# A Nanobody Against a Streptomyces Carrier Domain-Containing Protein

The target was a carrier domain-containing protein from Streptomyces.

Target sequence: MNAHTKLNNHTPGDATEAQGDGSAMQTEKSETALDGAALHQALAIATAQEREDIMRETVRTRLADILAPTVVDDDSNFLENGLTSLTALELTRNLMTLTDVEIPLVAILEYPTPAQLGHYLAEAYTAVNSGDGATA

Starting nanobody, numbered sequentially along its chain: QLQLVESGGGLVQPGGSLRLSCEASGFISNTPLTGWYRQAPGKQRELVAYITSRGTIFYADSVKGRFTISRDNAKNTVYLQMNSLRPEDTAIYYCAKLVAEVGEGFTDYWGKGTPVTVSS

Backbone model:
């Protein structure tokens, strides 16, 4: 008997799409979360330390959105706080879209906090952008 | 094909110690995380500790300072040293390995569990 296929729940393919308004957060902590264009611009001119700080905060705010209302900080462990295979894919997809850095899913396990994953992202960003005017 | 066998559970008095072992056999590659979970009667299974293939270690707050996870790669075995045991540590303890699949998420492999009872 294979047991790999049970987490796939098939939540009934209802037509109720999440059409809600997602702009309820504009006055809360949104100042700490940069959008994609602003994030890319900040990363392009950042020092290595600034890049690490930016990436850490980006991970934390995306994690907080996915795990709401659970409160998370830079040391909050993804697995301990309930990240699942599905929400791990969501987190990595959001982060790849924002940062343009490829994030293999295994990185969630190897770097399982915003501090650790942010460090990974900063190093990966540097490796892709080294020698091209970004903080050189 | 991957099999995990826990051992070392038992009955112990409060303040006592136990050392759990998780021996892996079969296919073992691409396992970035090995962890210990526990489930007390009537409760959800909870993460206790894990160690990654890079050696990063995590402990739940309820066990920090009392439990120590370690690894012996030559024996394909991960240990959980449990000291200063309390009645609330009573649970079935499970070893788990999470295996990353390309593009699809994680596959969990679990042992059968080893019971730990801490009672006066």
């Amino acid at each position: 008997m294979n047991a790999h296929t049970k987490l796939n729940n098939h939540t009934p393919g209802d037509a109720t799409e999440a059409q809600g308004d997602g702009s309820a957060m504009q006055t809360e902590k949104s100042e700490t979360a940069l959008d994609g264009a602003a994030l890319h611009q900040a990363l392009a001119i950042a020092t290595a330390q600034e890049r690490e700080d930016i990436m850490r905060e980006t991970v934390r705010t995306r994690l907080a959105d996915i795990l709401a209302p659970t409160v998370v900080d830079d040391d909050s462990n993804f697995l301990e706080n309930g990240l699942t295979s599905l929400t791990a894919l969501e987190l990595t997809r959001n982060l790849m879209t924002l940062t343009d850095v490829e994030i293999p899913l295994v990185a969630i396990l190897e770097y399982p906090t915003p501090a650790q994953l942010g460090h990974y992202l900063a190093e990966a960003y540097t490796a892709v952008n080294s020698g091209d005017g970004a903080t050189a | 094909q991957l099999q995990l066998v826990e051992s070392g559970g038992g009955l112990v008095q409060p303040g006592g110690s136990l050392r759990l072992s998780c021996e892996a056999s079969g296919f073992i590659s691409n396992t970035p995380l090995t962890g210990w979970y526990r489930q007390a009667p009537g409760k959800q299974r909870e993460l206790v500790a894990y160690i990654t293939s890079r050696g990063t270690i995590f402990y739940a707050d309820s066990v920090k300072g009392r439990f120590t996870i370690s690894r012996d790669n030559a024996k394909n075995t991960v240990y959980l040293q449990m000291n200063s045991l309390r009645p609330e540590d009573t649970a079935i303890y499970y070893c788990a390995k999470l295996v990353a699949e390309v593009g699809e998420g994680f596959t969990d492999y679990w042992g059968k569990g080893t019971p730990v009872t801490v009672s006066s």

All structures and all gains or losses in binding described here were computed predictions, and none was checked by experiment.

## CDR2 and the target's polar side chains

Round 1 made the mutation T52Y in the nanobody's CDR2, which was predicted to destabilize the complex severely. Thr52 had only grazed the target's Leu109, and with tyrosine there the nanobody could not be placed reliably. So little contact was at stake that the likelier problem was fitting a large ring into the space of a small side chain.

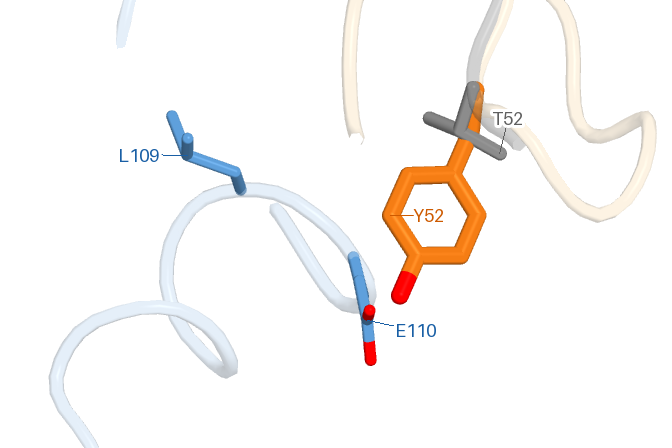
T52Y is laid onto the earlier pose near target Leu109 and Glu110, with the old side chain in gray, the new one in orange and target residues in blue. Here and below, any dashes link polar atoms that lie close in one sampled model; some don't hold up in repeat predictions, and the text doesn't count them.

Round 2 tried R54F, also in CDR2, and it was expected to hurt badly relative to the starting design. Arg54 had rested against the target's Glu110, whereas the variant had no dependable binding mode. A phenyl ring offers a carboxylate neither positive charge nor a conventional hydrogen bond, which may explain the loss.

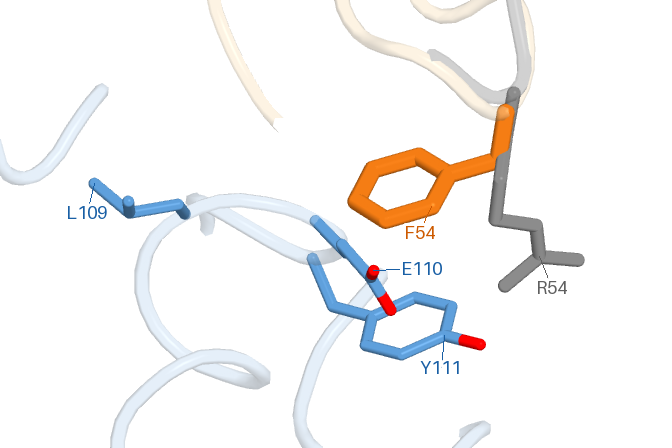
R54F is laid onto the earlier pose beside target Leu109, Glu110 and Tyr111.

In round 3, Y50S was predicted to destabilize the complex greatly, so the starting design remained the current lead. Tyr50 of CDR2 had hydrogen-bonded to Asn77 in a target loop while lying against Leu79. The serine variant could not be positioned with confidence. Serine keeps a hydroxyl, but presumably lacked the reach and nonpolar surface to do both jobs.

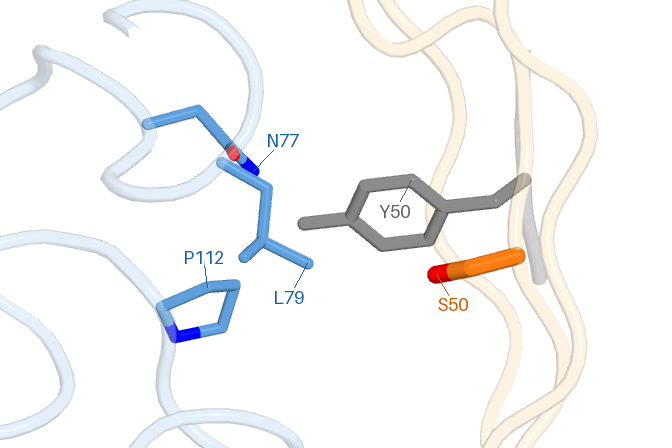
Y50S is shown with target Asn77, Leu79 and Pro112.

## Aromatic side chains of CDR3 and CDR2

Round 4 introduced F106W in CDR3. It was predicted to stabilize the complex, and the variant became the current lead. Phe106 had touched the target's helical residues Leu105 and Leu109. Trp106 kept both and also reached Leu79, Thr84, Ser85 and Ala88, with a backbone hydrogen bond to Ser85. The larger indole appeared to fill this mostly nonpolar patch more completely, bridging residues far apart in the target's sequence.

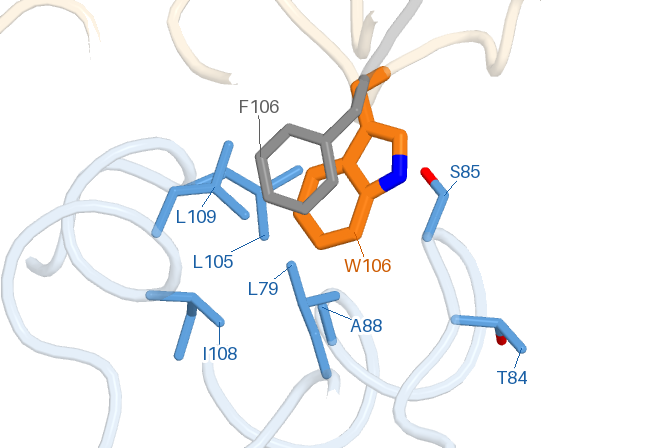
F106W is shown among target Leu79, Thr84, Ser85, Ala88, Leu105 and Leu109.

Round 5 combined F58N in CDR2 with E104G and W106F in CDR3, a set expected to hurt greatly. In the current lead, Phe58 lay against the target's Asn77 and Glu80, Glu104 formed a salt bridge with the target's Arg93, and Trp106 covered the nonpolar patch. No trustworthy arrangement emerged for the variant. It had lost a ring, a charge and the indole at once, so this round alone could not apportion the damage.

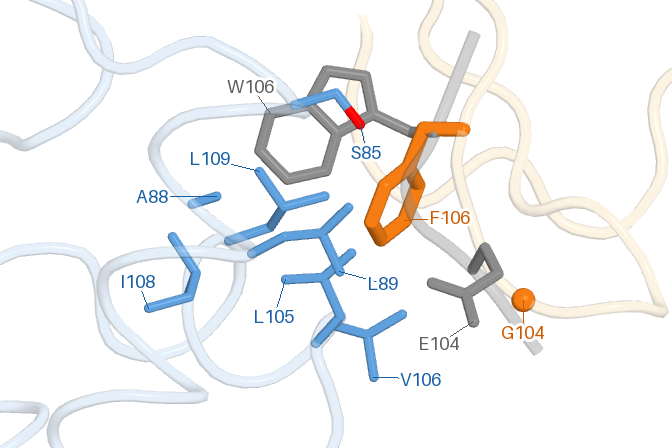
W106F and E104G are laid onto the earlier pose near target Ser85, Ala88, Leu89, Leu105 and Leu109.

W106I, in round 6, was predicted to destabilize the complex sharply. The broad footprint of Trp106, from the target's Leu79 to Leu109, gave way to a model too uncertain to interpret. Isoleucine is hydrophobic but short and branched, which suggested that the site needed size and a flat surface as well as nonpolar character.

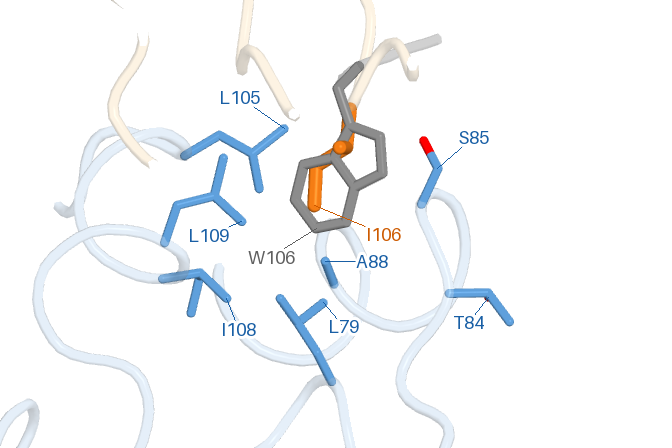
W106I is shown with target Leu79, Ser85, Ala88, Leu105 and Leu109.

Round 7 tested F58N alone, and it was expected to hurt severely. Without the ring that had covered the target's Asn77 and Glu80, the nanobody had no convincing placement, even with Trp106 present. Both target residues are polar, but they seemed to be better served by a broad aromatic surface than by a small amide.

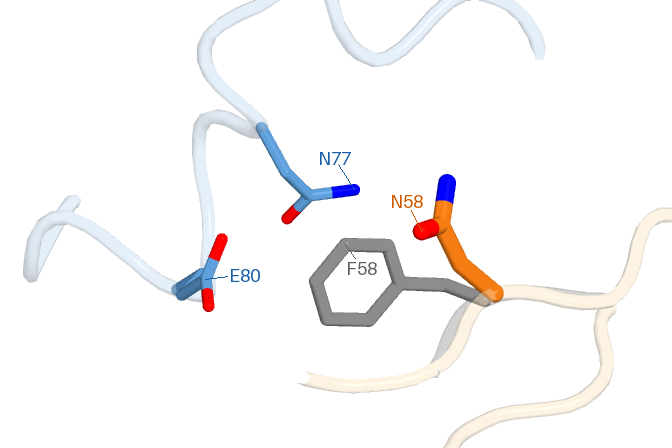
F58N is laid onto the earlier pose beside target Asn77 and Glu80.

## Around the target's Leu109, Glu110 and Tyr111

Round 8 made R54N, which was predicted to leave the stability of the complex about unchanged, and the current lead kept its arginine. In that lead, Arg54 lay against the target's Glu110 and hydrogen-bonded to Tyr111. Asn54 stayed against Glu110 and hydrogen-bonded to it instead. One polar contact apparently compensated for the other, so a positive charge did not seem essential here.

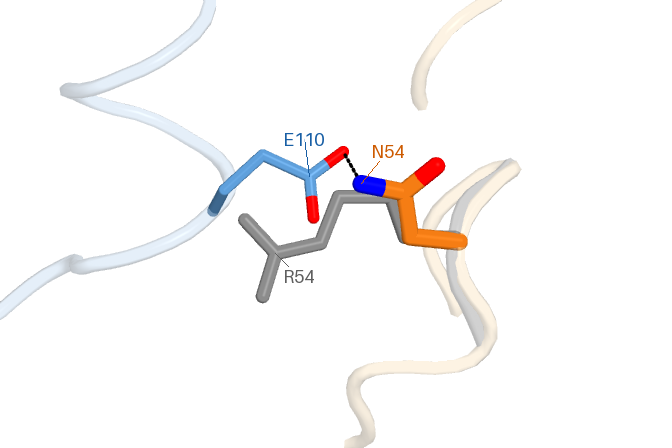
R54N is shown beside target Glu110, with the earlier nanobody laid onto the new pose.

Round 9 joined R54K to the CDR3 mutations L98P and G105N, and together they were predicted to destabilize the complex greatly. Besides the contacts of Arg54, Leu98 had met the target's Leu109, and Gly105 had brushed Ser85, Leu89 and Leu105. Where the variant would sit was unclear. Introducing proline and removing glycine both restrict a backbone and might have reshaped CDR3, but none of these mutations was tested separately.

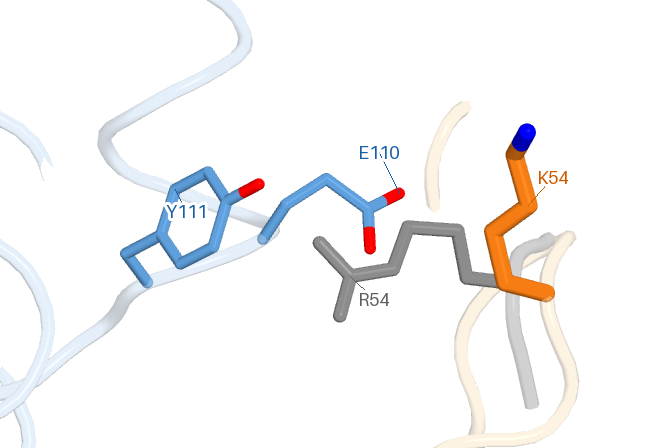
R54K is laid onto the earlier pose near target Glu110 and Tyr111.

R54I followed in round 10 and was expected to hurt. Ile54 still touched the target's Glu110, but the hydrogen bond to Tyr111 disappeared, as did one that the nanobody's Thr52 made to Glu110 in the current lead. Taken with the phenylalanine and asparagine variants, this suggested that position 54 favored a polar side chain able to donate a hydrogen bond.

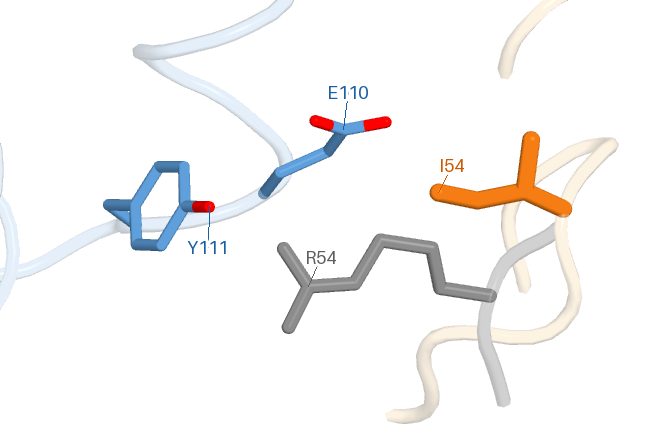
R54I is shown with target Glu110 and Tyr111.

## The loops facing Glu80 and Glu110

Round 11 brought together P32L in CDR1, F58Y in CDR2 and L98K in CDR3. The combination was expected to help, and all three were carried forward with Trp106 in the current lead. Leu32 touched the target's Leu109, as proline had. Tyr58 preserved the ring contacts with Asn77 and Glu80 and added a hydrogen bond to Glu80, while Lys98 lay against Leu79 where leucine had met Leu109. A phenolic hydroxyl is a good partner for a carboxylate, making the new bond a plausible contributor, but the gain could be credited only to the set.

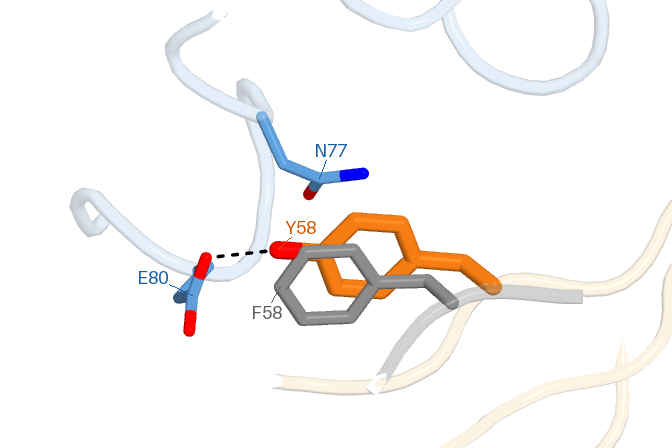
F58Y is shown with target Asn77 and Glu80.

In round 12, T52H was predicted to destabilize the complex strongly. Thr52 had both touched and hydrogen-bonded to the target's Glu110. His52 lay against Leu109 and Glu110 without that bond, and the nanobody's Thr56 also lost its hydrogen bond to Glu110. Arg54 gained a salt bridge to the same glutamate, evidently too little to compensate. The bulkier ring probably disturbed the way the threonines held the carboxylate.

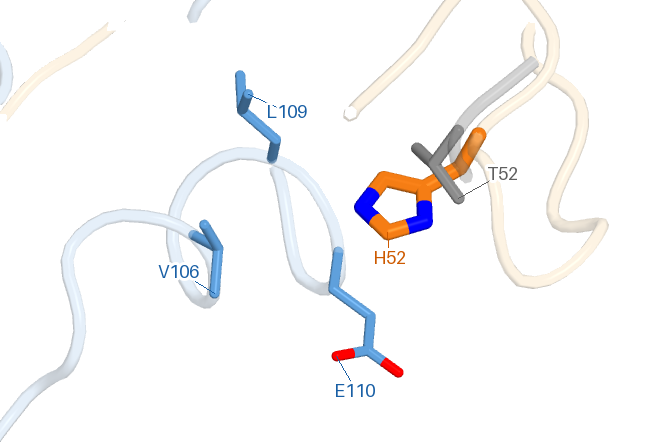
T52H is shown beside target Val106, Leu109 and Glu110.

## The nonpolar patch and its polar neighbors

Round 13 made W106S, which was expected to hurt greatly. Ser106 hydrogen-bonded to the target's Ser85 but gave up all the packing of the indole. The nanobody's Lys98 left Leu79, touching Leu109 and hydrogen-bonding to Ser85 instead. These polar contacts seemed a poor substitute for burying the target's nonpolar surface.

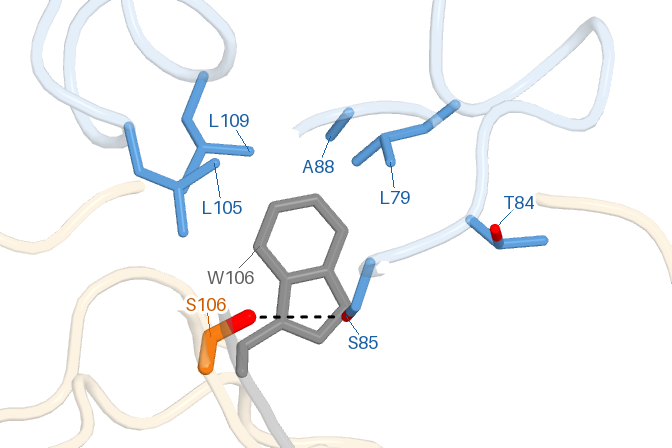
W106S is shown among target Leu79, Thr84, Ser85, Ala88, Leu105 and Leu109.

The mutation in round 14, T52N, was predicted to destabilize the complex severely. Where threonine had hydrogen-bonded to the target's Glu110, Asn52 made only glancing contact with Leu109 and Glu110. The nanobody also shifted on the target, and Trp106 lost touch with Leu79. Polarity alone was apparently insufficient at position 52, where threonine's compact shape and hydroxyl placement may have helped set the orientation of the whole binder.

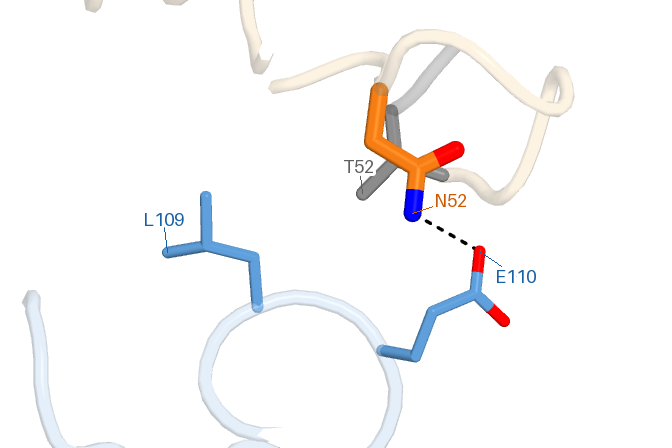
T52N is shown with target Leu109 and Glu110.

Round 15 applied W106F alone to the current lead, and it was expected to hurt. Phe106 retained the target's Thr84, Ser85 and Leu105, along with the backbone hydrogen bond to Ser85, but no longer reached Leu79, Ala88 or Leu109. Because that bond survived, tryptophan's advantage probably lay in its wider coverage. The penalty was milder than with isoleucine or serine, consistent with a smaller ring doing part of the job.

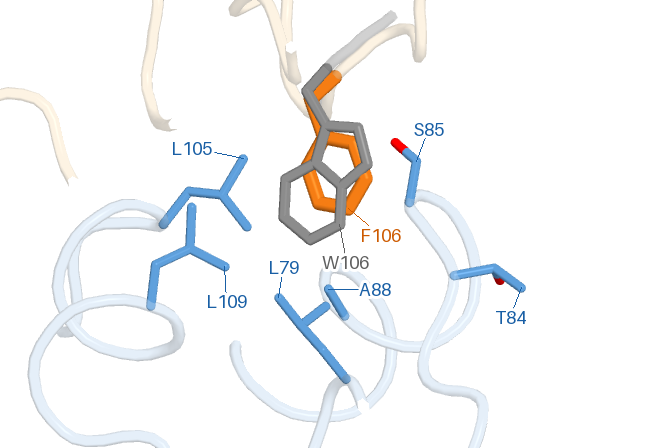
W106F is shown with target Leu79, Thr84, Ser85, Ala88, Leu105 and Leu109.

Round 16 combined L32F, R54S and Y58D, which were predicted to destabilize the complex greatly. Leu32 had met the target's Leu109, Arg54 its Glu110, and Tyr58 its Asn77 and Glu80. The variant yielded no credible model of binding. Aspartate at position 58 removed the ring and could have repelled Glu80, although the other two mutations may also have contributed.

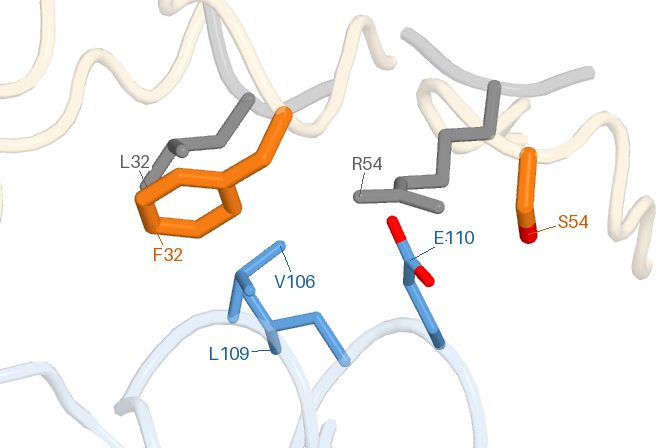
L32F and R54S are shown near target Val106, Leu109 and Glu110.

## The interface as a whole

The best design in the series was the lead from round 11, carrying P32L, F58Y, L98K and F106W. It was predicted to form a far more stable complex than the starting design, and its interface was modelled with moderate confidence.

Final nanobody: QLQLVESGGGLVQPGGSLRLSCEASGFISNTLLTGWYRQAPGKQRELVAYITSRGTIYYADSVKGRFTISRDNAKNTVYLQMNSLRPEDTAIYYCAKKVAEVGEGWTDYWGKGTPVTVSS

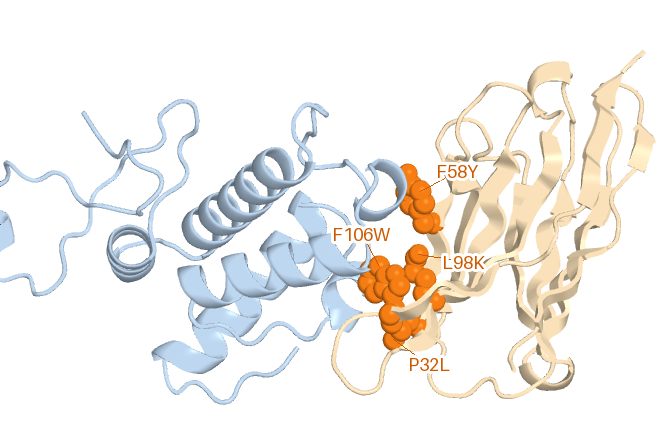
The final complex is shown with the target in pale blue, the nanobody in pale orange and the side chains that differ from the start as orange spheres.

The predictions favored a large aromatic side chain at nanobody position 106, spanning the target's Leu79, Ala88, Leu105 and Leu109, with tryptophan the best of those tried. Beside the target's Asn77, Leu79 and Glu80, they favored rings at positions 50 and 58, where tyrosines supplied both packing and hydrogen bonds. Framework Leu47 and CDR3 Glu104 also touched the target but were never varied alone, and Leu32, Tyr58 and Lys98 improved the prediction only as a group.

Around the target's Glu110, the predictions favored hydrogen-bond donors: a compact threonine at position 52, accompanied by Thr56, and either arginine or asparagine at 54. They argued against larger residues at 52, hydrophobic ones at 54, small polar replacements for the rings at 50 and 58, and shrinking the side chain at 106.